Engineer: A glutamate on one of the target's helices sits ringed by binder side chains. The target is a DNA-binding protein from Nitrososphaerota, possibly just one domain of it, and the design is a 77-residue minibinder.

Target sequence: MFMLACWRLLCMKYKVGGSILMVKLDDGEDFLERLHEALREAGVNSGVILSCAGMFRNSRIAFFKGEYAGRDFPEPMEIVSMEGNIALSEDGKIFPHIHVCLADESQKAHGGHLLGATVHNTAELAILILKDVKLLRRKTDSRVELQIE

Starting design: PSAKDFSPEEQEALKRWASEKLDFYEWHVNQTGRVSEPLKKRLLEVIELLEELGEEDLKKRGEKVLKKFEKAERENQ

What surrounds that glutamate?

Analyst: It is target E33, met by binder K21, F24, Y25, L39 and R42. The binder's first helix also reaches target K93, F95 and P96, and the loop after it lies against target R60. All structures and binding effects here come from computation, not measurement. Each variant is compared with the template, the best design so far.

Engineer: What does F6H do?

Analyst: It is predicted to bind about as well as the template, which stays. In the binder's opening loop, F6 rests on target M3, whereas histidine only grazes target M1. That hydrophobic contact seems dispensable.

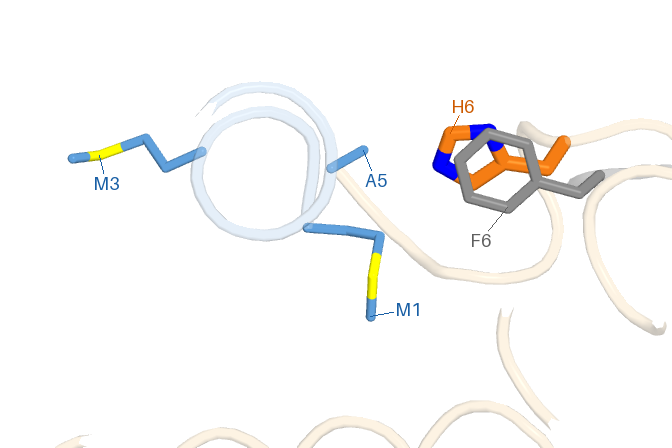
F6H near target M1, M3 and A5, with the old side chain gray, the new one orange and target residues blue. Throughout, dashed lines are the polar contacts of just the one model drawn; the text goes by what most predictions agree on, which may be fewer bonds.

Engineer: And E10Q+F24L+T32I?

Analyst: The predicted effect is strongly negative, and no reliable placement emerges. All three sit on the binder's first helix. E10 has no lasting contact, T32 touches target L115, and F24 lies against target L32, E33 and H36. Leucine may fill the space of that ring poorly, but the swaps share the blame.

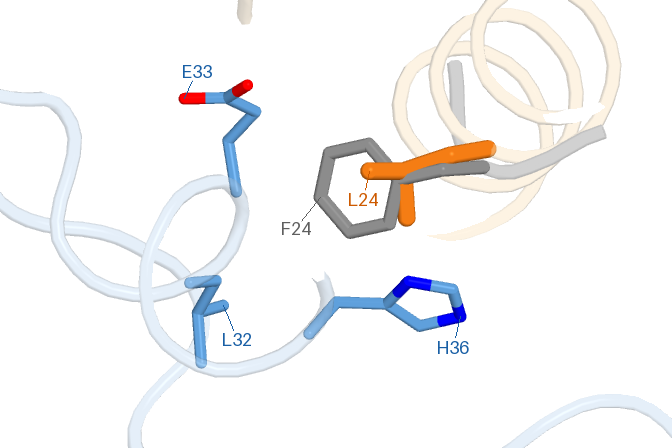
F24L beside target L32, E33 and H36.

Engineer: What about F24N alone?

Analyst: This is expected to be a far weaker binder, again without a dependable pose. Asparagine is small and polar, ill suited to covering target L32 and H36. Both replacements are consistent with a need for a broad aromatic side chain here.

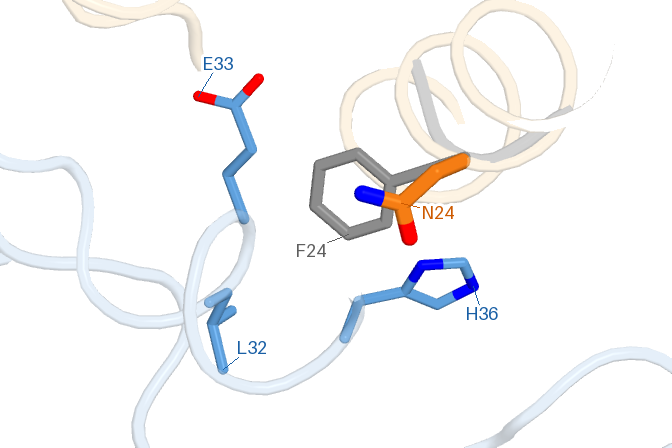
F24N laid onto the earlier design's pose, with target L32, E33 and H36.

Engineer: How does G33I fare?

Analyst: It is predicted to impair binding severely, leaving the placement uncertain. Binder G33, in the loop after the first helix, hydrogen-bonds to target R60 through its backbone. Glycine allows turns that a branched residue resists, so isoleucine probably distorts or crowds the loop.

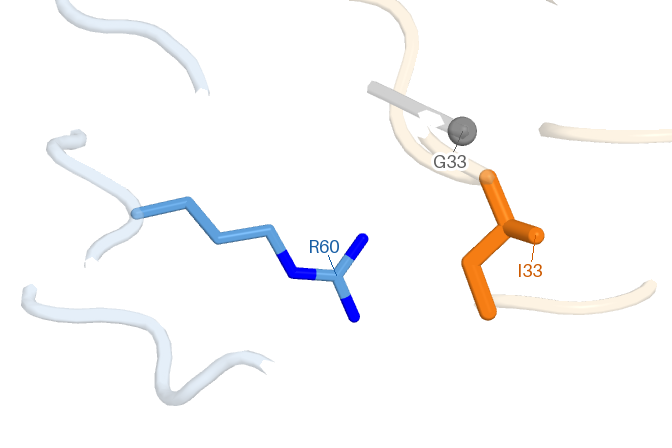
G33I next to target R60.

Engineer: What happens with F6N+E9Q+E20M?

Analyst: The variant is predicted to bind much worse and has no trustworthy pose. Binder E9 makes no regular contact, and F6 has already tolerated histidine. That points tentatively to E20 on the first helix, whose salt bridge with target R40 methionine cannot form.

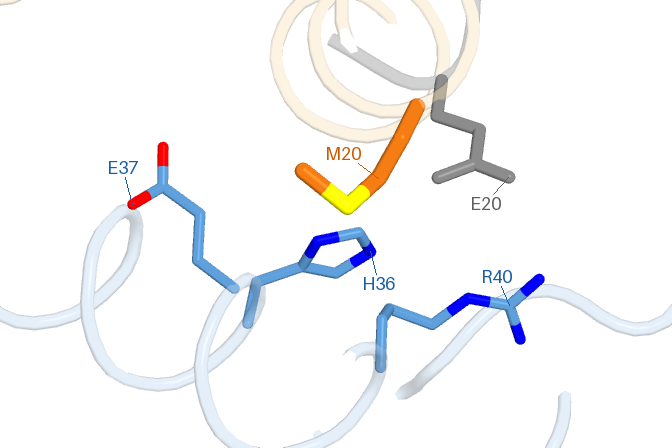
E20M with target H36, E37 and R40.

Engineer: And P1Q+F6L+R34F?

Analyst: The predicted effect is positive, and this becomes the template. The pose moves, with binder Q1 brushing target M1 and L6 leaving target M3. In the binder's loop, R34 has a salt bridge to target D30 and a hydrogen bond to the backbone of target N58. Phenylalanine gives up both but still lies against target R60 and G116. A neutral ring may suit R60 better than another positive charge, though no swap is isolated.

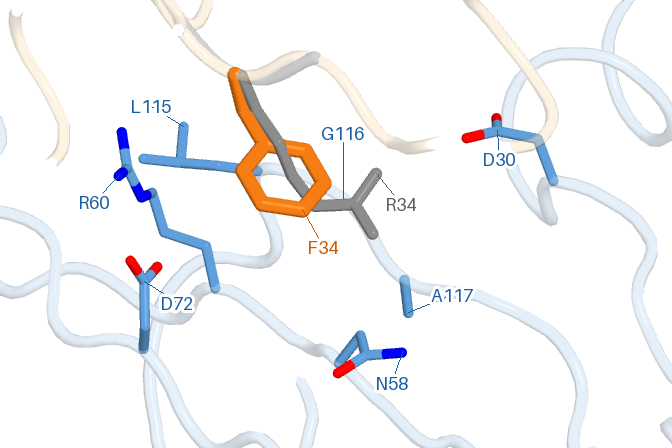
R34F among target D30, N58, R60, D72, L115, G116 and A117.

Engineer: What of D23P+L39Y+E52A?

Analyst: It is expected to be a much weaker binder. Binder position 23 loses target K93, position 39 on the second helix loses target D30 and E33, and position 52 makes no lasting contact either way. The binder shifts, gaining hydrogen bonds through Y25 and H28, but its F24 leaves target L32 and its W27 leaves target F95. Proline may disrupt the first helix, and tyrosine may be too bulky.

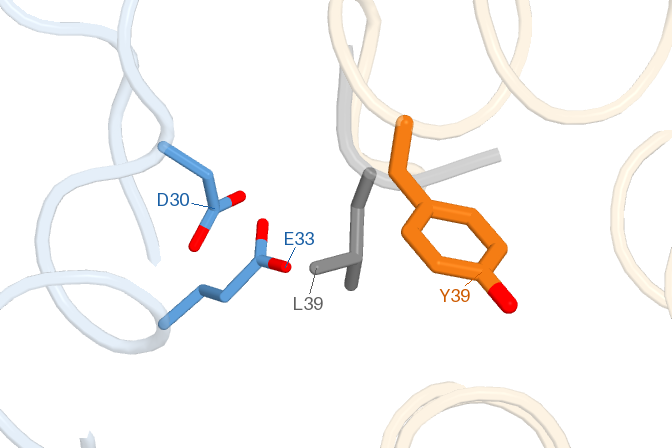
L39Y near target D30 and E33.

Engineer: How about H28R+T32E?

Analyst: Predicted binding is essentially unchanged, so the template stays. On the first helix, R28 trades histidine's contact with target L32 for a hydrogen bond to the backbone of target L115, a residue that binder E32 still touches. As the pose adjusts, binder P38 gains target D30 and binder W27 loses target F95. These changes may cancel out.

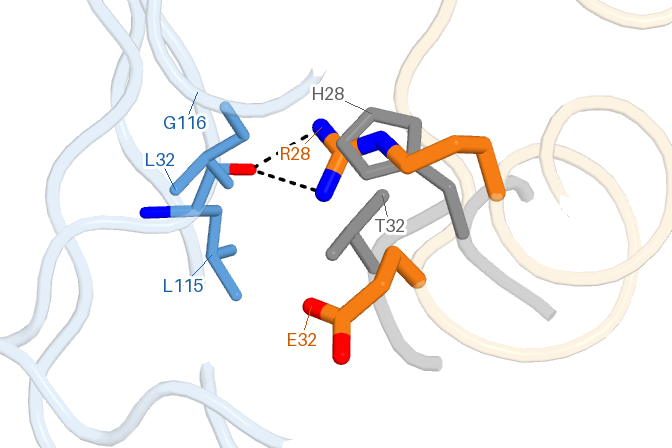
H28R+T32E with target L32, L115 and G116.

Engineer: And E20R+G33R+R42E?

Analyst: The variant is predicted to bind far worse, with a shifted pose. Binder R20 touches target R40 without the salt bridge, and binder R33 loses glycine's hydrogen bond to target R60. On the second helix, R42 pairs with target E33 and E37. Glutamate there gains a salt bridge to target R34 but puts negative charge beside E33. Any of the three could be responsible.

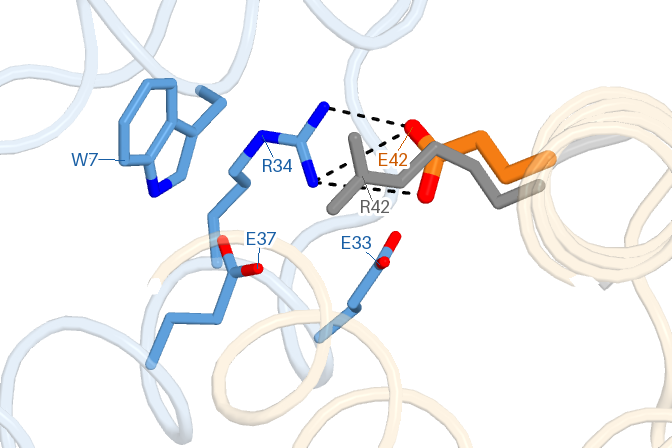
R42E facing target W7, E33, R34 and E37.

Engineer: What does D23A+E45I give?

Analyst: The predicted effect is negative. Binder I45 on the second helix picks up target M3, while A23 scarcely reaches target K93, which aspartate rests against. Losing an acid beside that lysine is a plausible cost, also shared by the earlier proline variant, but neither isolates it.

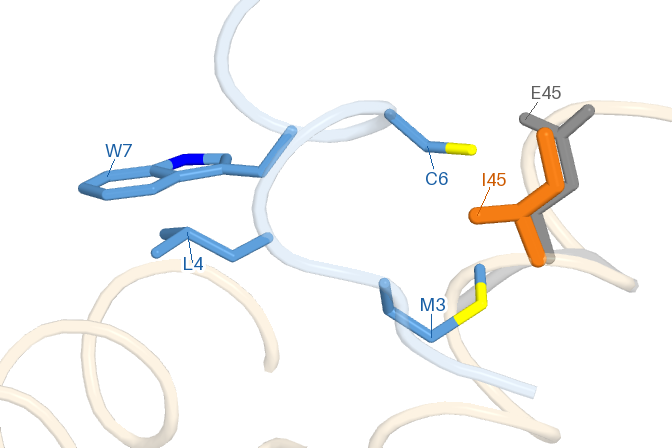
E45I near target M3, L4, C6 and W7.

Engineer: And Q1E+L14M?

Analyst: It is expected to bind about equally well, and the template holds. In a shifted pose, binder E1 touches target L4, both E1 and binder E10 form salt bridges with target R8, and binder M14 settles on target L4 and W7. These added contacts bring no predicted gain, perhaps because this end of the target is mobile.

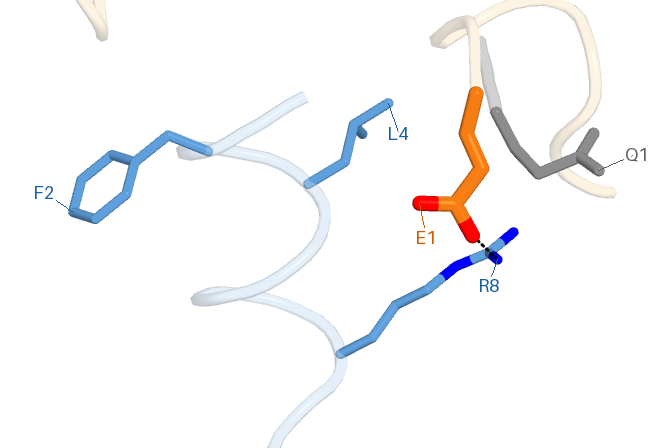
Q1E with target F2, L4 and R8.

Engineer: What about E48L?

Analyst: The predicted effect is neutral, so it is not kept. Binder E48 on the second helix only skims target M1, and leucine finds no regular partner. Elsewhere, binder K21 stops resting on target E33, at no evident cost.

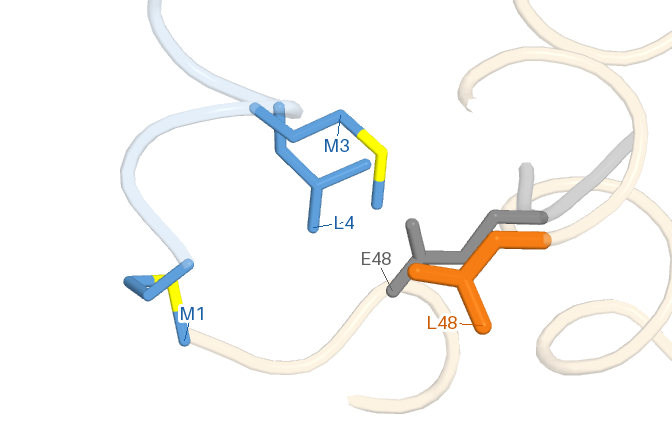
E48L near target M1, M3 and L4.

Engineer: How does W27F do?

Analyst: It is predicted to improve binding and joins the template. On the first helix, phenylalanine keeps tryptophan's contacts with target K93 and F95 and adds target S89. The smaller ring probably fits these strands more snugly. Binder L14 also meets target L4, while binder K21 eases off target E33.

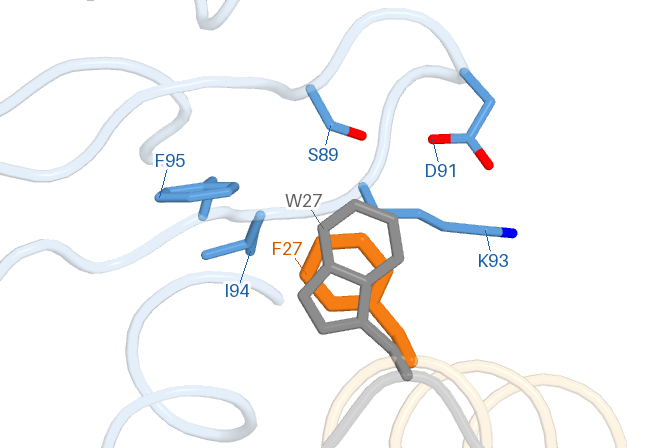
W27F against target S89, D91, K93, I94 and F95.

Engineer: And L14K+P38K?

Analyst: That variant is expected to be a weaker binder. Lysine at binder position 14 nearly loses leucine's contact with target L4. On the second helix, K38 hydrogen-bonds to the backbone of target G28, and binder R42 gains a salt bridge with target E29. These may not repay putting a charge by a hydrophobic patch, or removing a proline that steadies the helix's start.

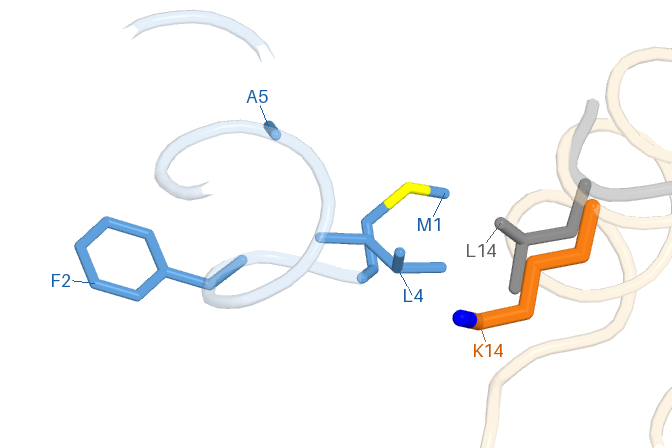
L14K beside target M1, F2, L4 and A5.

Engineer: What comes of E12V?

Analyst: Predicted binding stays about level, and the swap is left out. Neither side chain at this first-helix position keeps contact with the target, which fits the lack of effect.

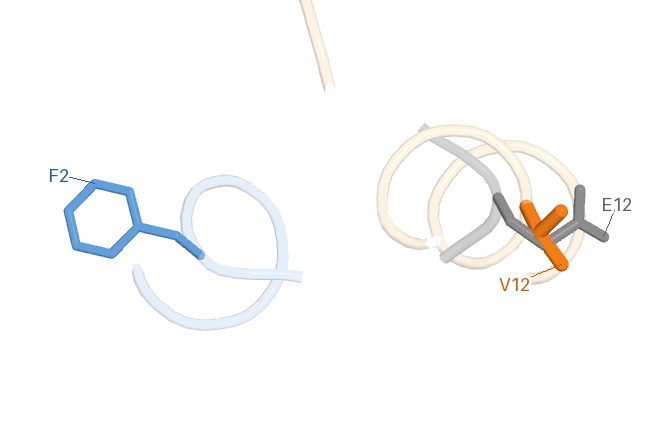
E12V with target F2.

Engineer: And K21M+Q31R?

Analyst: The variant is predicted to bind better and becomes the template. Binder K21 has salt bridges with target E33 and E37 but sits near the positive target R34. Methionine lies against both glutamates and removes that likely repulsion. Further along the first helix, Q31 hardly reaches target F95, whereas arginine covers F95 and P96 and hydrogen-bonds to the P96 backbone. Either swap, or both, could supply the gain.

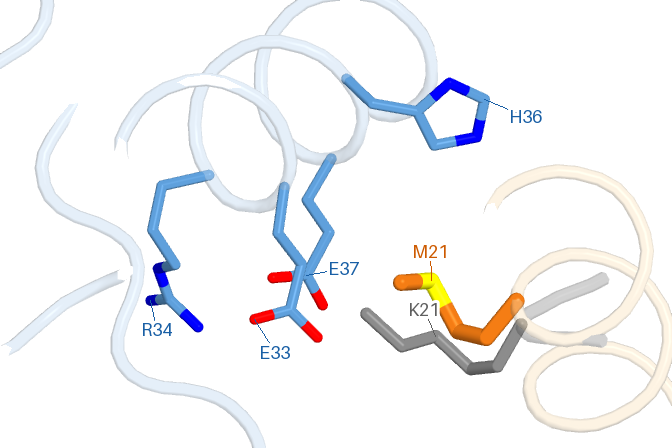
K21M with target E33, R34, H36 and E37.

Engineer: Which design comes out best overall?

Analyst: The one carrying P1Q+F6L+K21M+W27F+Q31R+R34F. It is predicted to bind far better than the start, with a confidently modelled interface.

Final design: QSAKDLSPEEQEALKRWASEMLDFYEFHVNRTGFVSEPLKKRLLEVIELLEELGEEDLKKRGEKVLKKFEKAERENQ

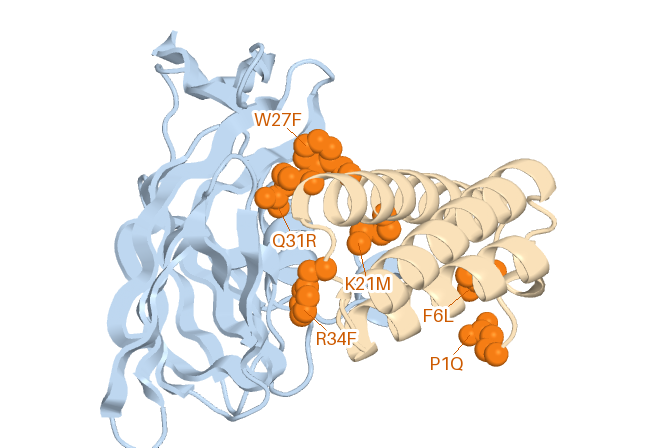
The final complex, with the target pale blue, the binder pale orange and side chains that differ from the start as orange spheres.

Engineer: So what does this target want from a binder?

Analyst: The predictions favor aromatic rings at the center. Single swaps support binder F24 against target L32, E33 and H36, and phenylalanine over tryptophan at binder position 27, against target S89, K93 and F95. They also support glycine at binder position 33, beside target R60.

Combined swaps give softer support to binder F34 on target R60 and G116, binder M21 over target E33 and E37, and binder R31 reaching target P96. They suggest keeping binder R42 by the target's glutamates, acids at binder positions 20 and 23 near target R40 and K93, and hydrophobic side chains like binder L14 and L39.

The predictions argue against a small polar residue at binder position 24 and a branched one at 33 and, less directly, against proline within the first helix or reversing paired charges. Extra contacts with the target's N-terminal end show no predicted benefit in themselves.